Student: The target is L-threonylcarbamoyladenylate synthase from unclassified Mycoplasmatota, possibly just one domain of it.

Target sequence: MMYEGDLIILPTDTVYGLAAKLYDEKALDKIYKIKGKKQSKQIPVLISSVDQLKDICIMSKFSLELMKKYWPGALTMVLKTTPEYFEKTKEETLAVRMPKHPVALKLLDTYGPLKVTSLTDEEGKPIESIRLIEKNFKAKVKDIYPQGHIPKSDISSTVIDLTSRSIKLIRKGEITLEDIEAFKDSLKR

Starting minibinder: MDFDEFDKFIYEQFEKFVKFLKRNPSPRLIEYFLDSLEDEDFEFIDEPDYRWLKKIFNRLKRRR

In silico complex, binder last:
Amino acid sequence: MMYEGDLIILPTDTVYGLAAKLYDEKALDKIYKIKGKKQSKQIPVLISSVDQLKDICIMSKFSLELMKKYWPGALTMVLKTTPEYFEKTKEETLAVRMPKHPVALKLLDTYGPLKVTSLTDEEGKPIESIRLIEKNFKAKVKDIYPQGHIPKSDISSTVIDLTSRSIKLIRKGEITLEDIEAFKDSLKR
Amino acid sequence: MDFDEFDKFIYEQFEKFVKFLKRNPSPRLIEYFLDSLEDEDFEFIDEPDYRWLKKIFNRLKRRR
Repeated sequence: MMYEGDLIILPTDTVYGLAAKLYDEKALDKIYKIKGKKQSKQIPVLISSVDQLKDICIMSKFSLELMKKYWPGALTMVLKTTPEYFEKTKEETLAVRMPKHPVALKLLDTYGPLKVTSLTDEEGKPIESIRLIEKNFKAKVKDIYPQGHIPKSDISSTVIDLTSRSIKLIRKGEITLEDIEAFKDSLKR
Repeated sequence: MDFDEFDKFIYEQFEKFVKFLKRNPSPRLIEYFLDSLEDEDFEFIDEPDYRWLKKIFNRLKRRR
């Protein structure tokens, strides 16, 4: 059970993440205190099902087709937010992804969508040692979920921006802009 | 989800947005919603709802 102000640490298909519930301002403030200046970007939202986005993001046929083809997986989409989400948070866009990691998916199914930022050291490197994570964060978070025997992928997610008519590549990954444009062309009506 | 189910999903999405805006008719939220629409989205919004949103937005725009 995650209550107001609770943080968790969970594995993902890339790095360990520090997570807060979507609307939990107290928990989000704790993330800022822990990350400091390193948290300058909007924190992406992770989900376990497309239904979890219905109240959060505006979806198109193309974004739904991309979700069907690539999720769970290494594709992050920046989408415009719903009027209700915008009213609550003042965030006009969100980066969203369904991670390909069984533990993450189970937690997201249990708790709903989470804002999840990478768990990094002072130099911005991922913290991979569960022992170090527990030592440094046990008193700061509600729960720490280790990766266990489930292997993670080193593949960085591709980030695309779908908030305008053209597809904008924000970060390169294994899925290329060329792949995505070819997929778009293949969806003729 | 197949092609027909995506159409239904998107229609229900916009129906929900319009319902929310009718309960919370703020010029900023209506402008935000109208600015977010693409050409293909208009087929998923009932004409009476679209006319209502445009009417309220145009009324508020005259104050600017």

Tutor: Every structure and binding outcome here is computed rather than measured.

Student: In what direction, if any, would Gln13Val in the binder move binding?

Tutor: Sharply downward, by prediction. Gln13, in the first helix, packs against the target's Ile58 and Met59 and hydrogen-bonds to the Met59 backbone. Valine's side chain cannot make that bond, which may explain the loss, but the variant's placement is too uncertain to read its contacts.

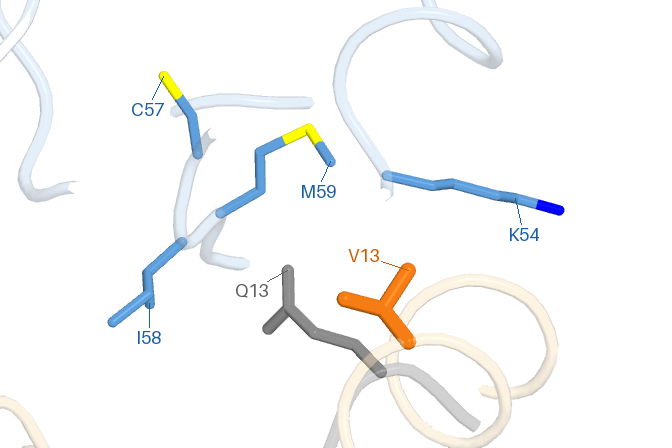
Gln13Val near target Lys54, Cys57, Ile58 and Met59, with the old side chain gray, the new one orange and target residues blue. Only one of the repeated predictions is pictured each time, with dashes for its possible hydrogen bonds; the text goes by what most predictions agree on, which may be fewer bonds.

Student: If the parent sequence acquires Phe17Gln, which way does binding go?

Tutor: Upward, the prediction says. Phe17, also in the first helix, lies against the target's Ile58, Thr82 and Pro83. Glutamine gives up Ile58 but hydrogen-bonds to the backbone and side chain of target Glu84, suggesting this spot rewards a polar tip. Binder Glu12 and Gln13 also gain polar links to target Lys54. This variant becomes the parent sequence.

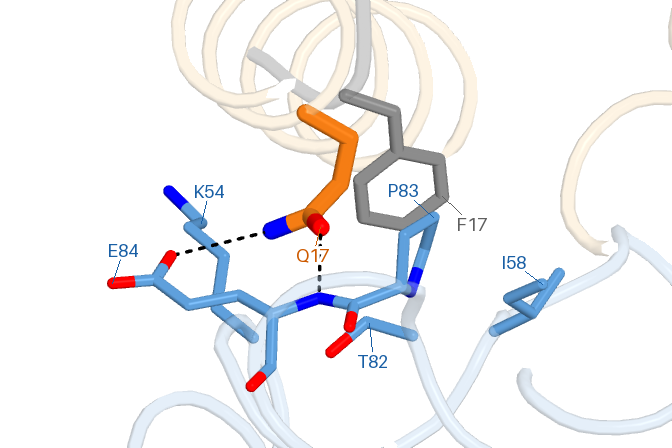
Phe17Gln with target Ile58, Thr82, Pro83 and Glu84.

Student: What is the impact of Gln17Leu on binding strength?

Tutor: Predicted strength decreases. Leucine touches the target's Ile58 and Thr82 but cannot bond to Glu84, and the new links to Lys54 disappear. Hydrophobic contact seems a poor substitute, so Gln17 stays.

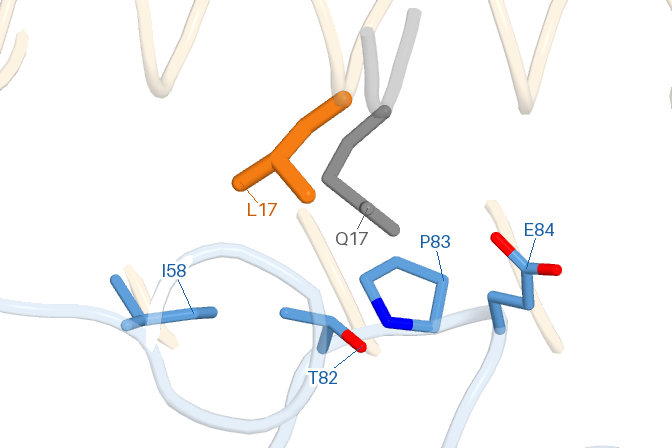
Gln17Leu with target Ile58, Thr82, Pro83 and Glu84.

Student: Where would Ser36Ala move binding?

Tutor: Downward, in the model. Ser36, in the second helix, hydrogen-bonds through its backbone to target Lys80, whereas alanine only grazes Lys80 and Ile58. Alanine has the same backbone, so a small shift in fit may be responsible. The parent sequence stands.

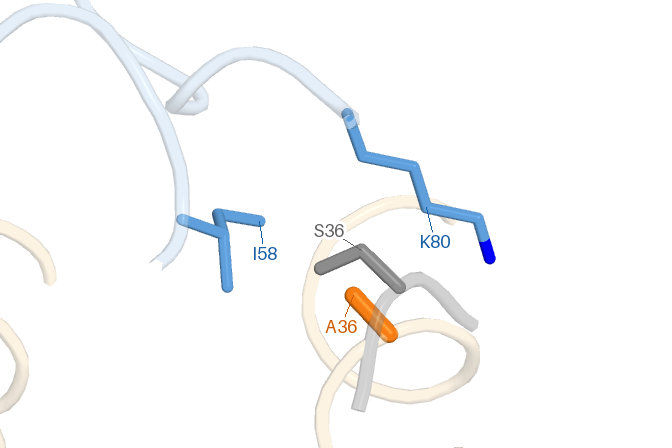
Ser36Ala with target Ile58 and Lys80.

Student: Suppose the parent sequence takes Phe9Leu. What happens?

Tutor: Predicted binding stays about flat. Phe9, in the first helix, rests on the target's Val50, Asp51, Lys54, Met59 and Leu64. The smaller leucine only brushes them, so the ring's close fit appears dispensable. With no gain, the edit is not kept.

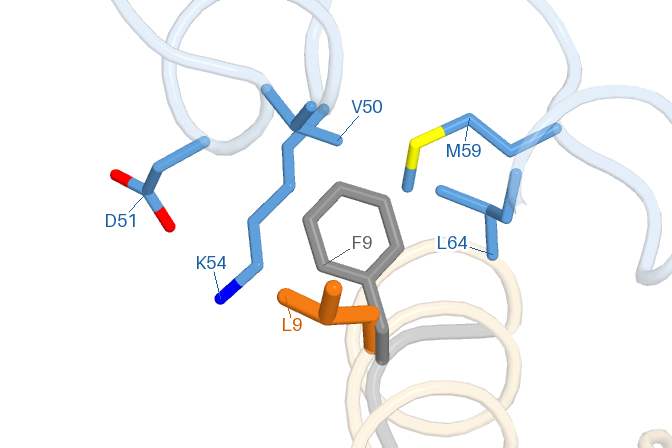
Phe9Leu with target Val50, Asp51, Lys54, Met59 and Leu64.

Student: How do Met1Ile, Leu29Gln, Phe33Val and Leu37Val together affect binding strength?

Tutor: It is predicted to fall steeply. In the second helix, residue 29 trades target Glu87 for Pro83 while staying on Phe86, and the smaller Val33 still reaches Pro83. Binder Tyr32 loses its bond to the target's Thr81 backbone. Residues 1 and 37 had little contact to lose. Thinner hydrophobic packing may be the cause, though no edit is isolated.

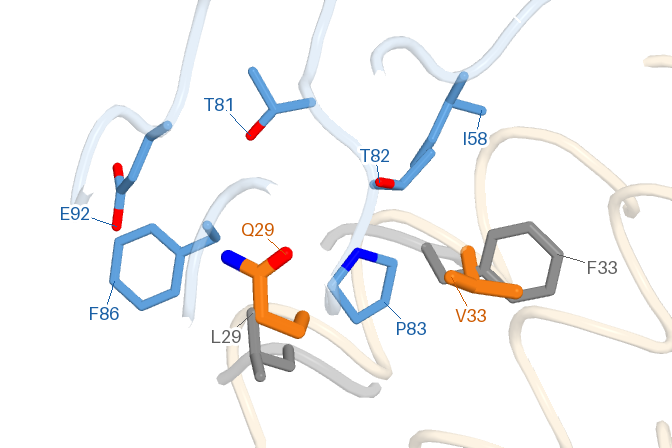
Leu29Gln and Phe33Val, with the old binder overlaid on the new pose, near target Thr81, Pro83, Phe86 and Glu92.

Student: In what direction would Phe3Glu, Phe6Ile, Tyr32His and Ser36Ala move binding?

Tutor: Upward, as computed, and all four enter the parent sequence. Residue 3 has no stable target contact before or after. Ile6 keeps the target's Leu64 and Glu65, exchanging Lys68 for Lys61. His32 retains tyrosine's hydrogen bonds to target Thr81, though not the one to Glu92. Ala36 now settles against target Ile58 and Lys80. Since Ser36Ala alone was unfavorable, its effect may depend on its neighbors, or the others may outweigh it.

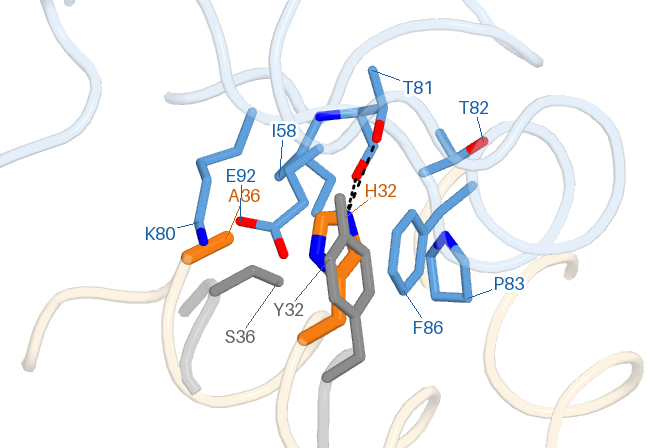
Tyr32His and Ser36Ala with target Ile58, Lys80, Thr81, Phe86 and Glu92.

Student: If this parent sequence acquires Leu37Val, which way does binding go?

Tutor: Probably nowhere, by prediction. Leu37 sits in a loop and hardly reaches target Ile58, so valine's loss of that contact seems to cost little. Binder Gln17 also drops its bond to the Glu84 side chain while holding the backbone one. Leu37 remains.

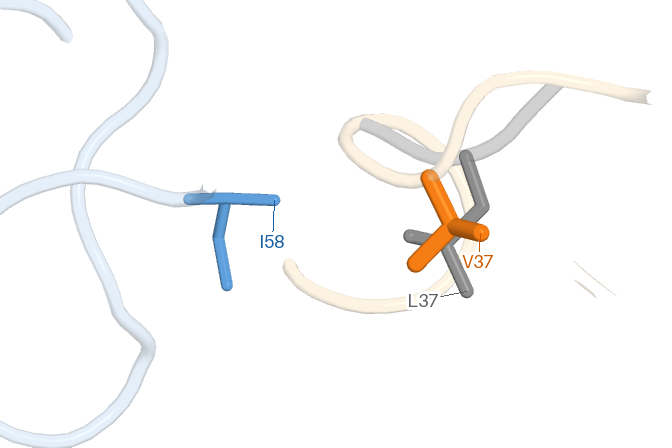
Leu37Val with target Ile58.

Student: What is the impact of Phe14Glu, Leu29Met, Glu38Arg and Asp41Ala?

Tutor: Predicted strength decreases greatly. Met29 preserves the contacts with target Phe86 and Glu87, but residue 14 leaves Ile58, residue 38 leaves Arg165, and residue 41 loses a faint touch on Ser60. A charge replacing the ring beside Ile58 could hurt, as could arginine near arginine; this variant cannot separate them.

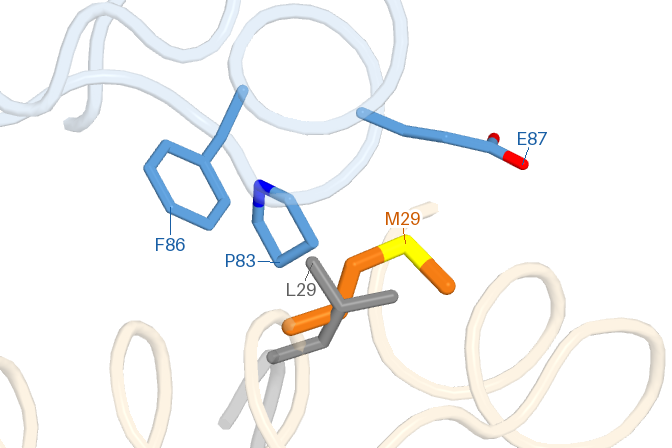
Leu29Met with target Pro83, Phe86 and Glu87.

Student: Where would Phe9Ile move binding?

Tutor: In no clear direction; the prediction stays put. Isoleucine keeps target Leu64 and lets go of Val50, Lys54 and Met59. As with leucine, a smaller hydrophobic side chain appears sufficient, but the parent sequence retains Phe9.

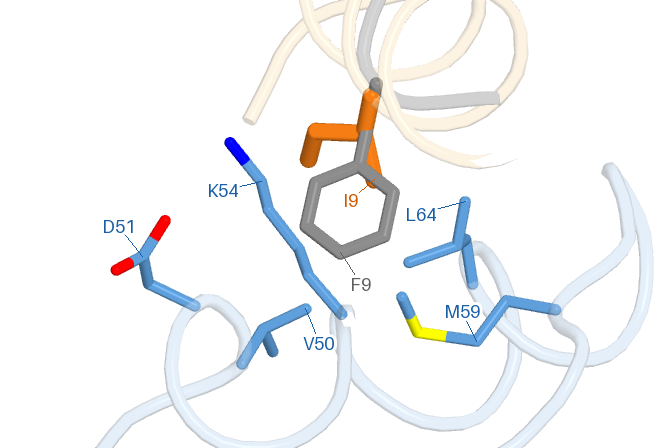
Phe9Ile with target Val50, Lys54, Met59 and Leu64.

Student: Suppose Phe9Ile comes with Gln13Asn, Lys16Arg and Glu43Lys. What then?

Tutor: Downward is the expectation. Gln13 bonds to the target backbone at Lys54, Cys57 and Met59; the shorter asparagine misses Cys57 and stops packing on Ile58 and Met59. Arg16 keeps the salt bridge to target Asp55, but reversing the charge at 43, in the third helix, removes one to Lys61. Phe9Ile alone was neutral, so the edits at 13 and 43 are plausible causes.

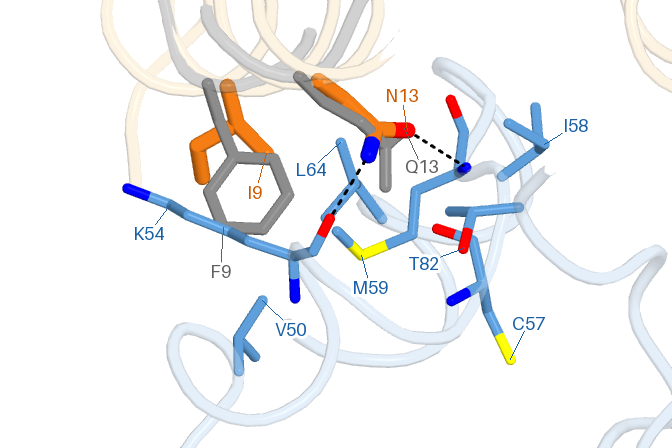
Gln13Asn and Phe9Ile with target Lys54, Cys57, Ile58, Met59 and Leu64.

Student: How do Glu12Leu, Arg28Met, Asp39Thr and Phe44Thr affect binding strength?

Tutor: It decreases in the model. Leu12 and Met28 lack the charges that paired with target Lys54 and Glu92, although Met28 still touches Phe86. Thr44 loses the ring's contact with target Lys61. Thr39 picks up target Ser164, apparently too little to offset the combined losses.

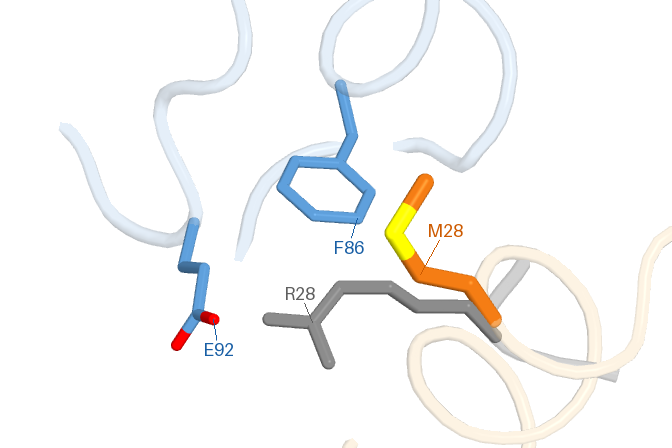
Arg28Met with target Phe86 and Glu92.

Student: In what direction would Gln13Asn, Lys16Arg, His32Phe and Phe44Leu move binding?

Tutor: Downward, by prediction. Asn13 bonds only to the target's Cys57 backbone. Phe32 packs more broadly, adding target Thr82 and Pro83, but cannot hydrogen-bond to Thr81 as histidine does. Arg16 holds target Asp55 while approaching the like-charged Lys54, and Leu44 leaves Lys61. Lost hydrogen bonds are a reasonable, unproven explanation.

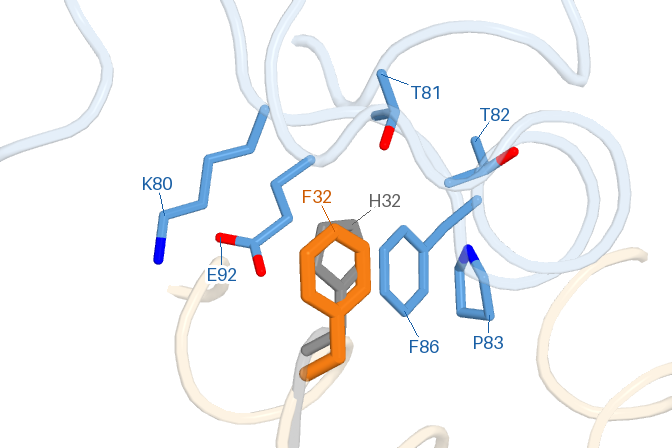
His32Phe with target Thr81, Thr82, Pro83, Phe86 and Glu92.

Student: If the parent sequence acquires Lys16Trp, Leu29Phe, Phe33Leu and Glu43Leu, which way does binding go?

Tutor: Far downward, the prediction says. Trp16 trades the salt bridge with target Asp55 for a hydrogen bond to Glu84, and Leu43 gives up the bridge to Lys61. Phe29 and Leu33 keep the same target partners as before. That points toward the missing charge pairs, though altered packing within the binder could contribute.

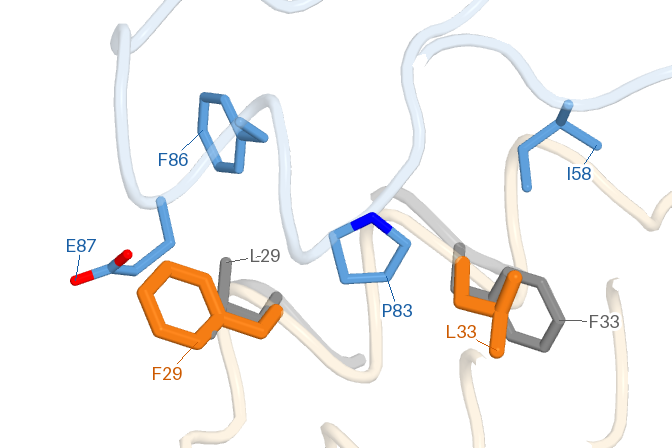
Leu29Phe and Phe33Leu with target Ile58, Pro83, Phe86 and Glu87.

Student: What is the impact of Ile6Tyr, Lys16His, His32Ile and Ala36Tyr?

Tutor: Predicted strength drops heavily. Ile32 cannot bond to target Thr81, and His16 abandons Asp55 for Glu84. Tyr6 gains a hydrogen bond to target Glu65 but loses Lys61. Tyr36 puts a large ring where alanine met target Ile58 and Lys80, perhaps crowding binder Phe33, which loses Ile58. Any of these could share the blame.

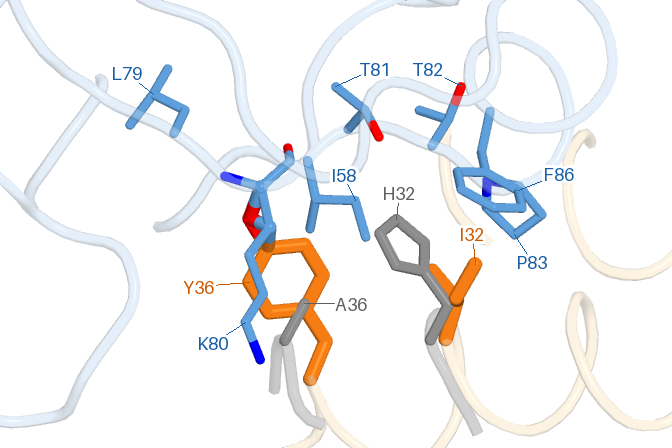
His32Ile and Ala36Tyr with target Ile58, Lys80, Thr81 and Phe86.

Student: Where would Lys16Arg alone move binding?

Tutor: Predicted binding stays about level. Arginine preserves the salt bridge to target Asp55 and adds a bond to the Lys54 backbone, while binder Glu12 loses its bridge to Lys54. Either positive side chain seems to serve, suggesting that the earlier Arg16 variants suffered from their other edits. Lys16 stays.

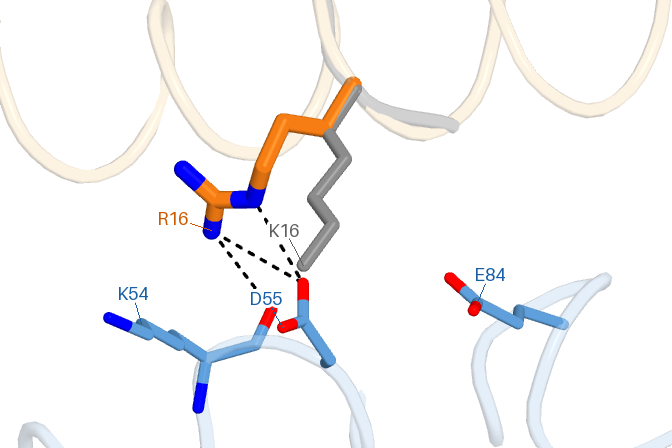
Lys16Arg with target Lys54, Asp55 and Glu84.

Student: Suppose the parent sequence takes Ile10Ser. What happens?

Tutor: A large fall is predicted. Ile10, in the first helix, nestles against the target's Ser60, Lys61 and Leu64, which the small, polar serine scarcely reaches. Binder Phe14 and Phe44 also lose their target contacts, so isoleucine's hydrophobic bulk probably supports the surrounding fit too.

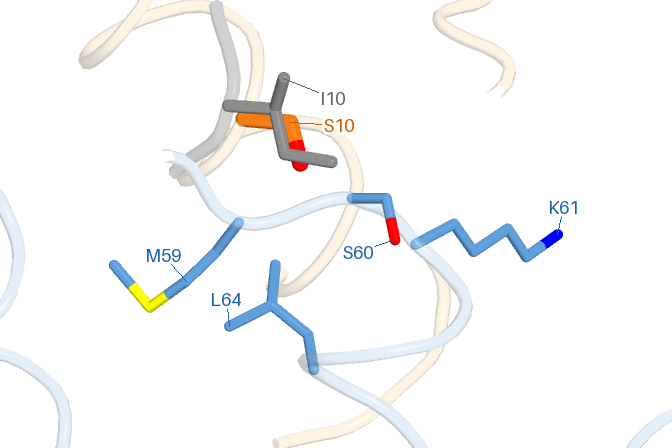
Ile10Ser with target Met59, Ser60, Lys61 and Leu64.

Student: How do Phe14Met, Gln17Glu, Leu29Tyr and Ala36Gly affect binding strength?

Tutor: It decreases sharply in the prediction. Glu17 loses glutamine's bonds to target Glu84 and brings a negative charge near both Glu84 and Asp55. Met14 and Gly36 come away from target Ile58, while Tyr29 keeps Phe86 and Glu87. Repulsion and looser packing probably combine, in unknown proportions.

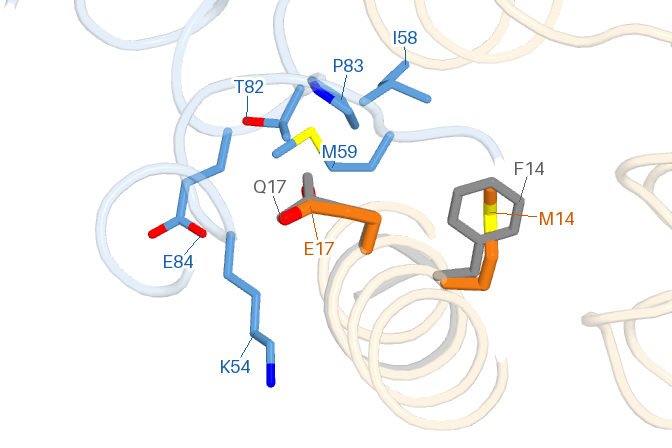
Gln17Glu and Phe14Met with target Ile58, Met59, Thr82, Pro83 and Glu84.

Student: Which design comes out best overall?

Tutor: The one carrying Phe17Gln plus Phe3Glu, Phe6Ile, Tyr32His and Ser36Ala. It is predicted to bind far better than the start, with a confidently modelled interface.

Final sequence: MDEDEIDKFIYEQFEKQVKFLKRNPSPRLIEHFLDALEDEDFEFIDEPDYRWLKKIFNRLKRRR

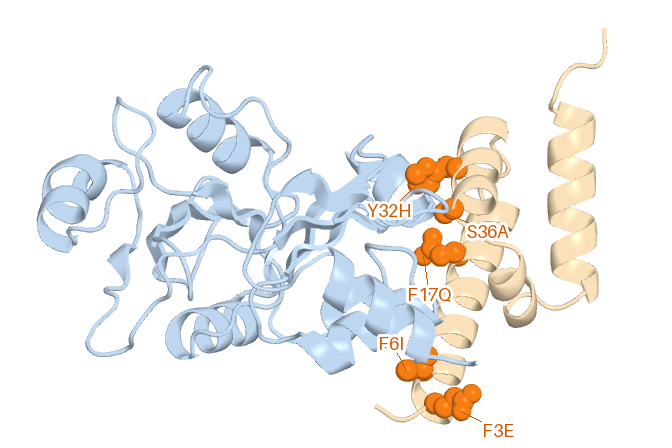
The final complex, with the target pale blue, the binder pale orange and side chains that differ from the start as orange spheres.

Student: What does this target want from a binder?

Tutor: The predictions most directly favor hydrophobic bulk at binder position 10, against target Ser60, Lys61 and Leu64, and glutamines at 13 and 17. Gln13 reaches the target backbone around Met59, and Gln17 bonds to Glu84. Position 9 accepts phenylalanine, leucine or isoleucine, and 16 accepts lysine or arginine opposite target Asp55.

Grouped edits suggest, less firmly, a hydrogen-bonding ring at 32 for target Thr81, hydrophobic side chains at 14 and 33 around Ile58 and at 29 on Phe86, and a small residue such as alanine at 36, depending on its neighbors. They also favor keeping binder Glu43 and Phe44 beside target Lys61, and Arg28 paired with Glu92.

The predictions argue against serine at 10, a shorter side chain at 13, a hydrophobic or probably an acidic residue at 17, and stripping away several salt bridges at once.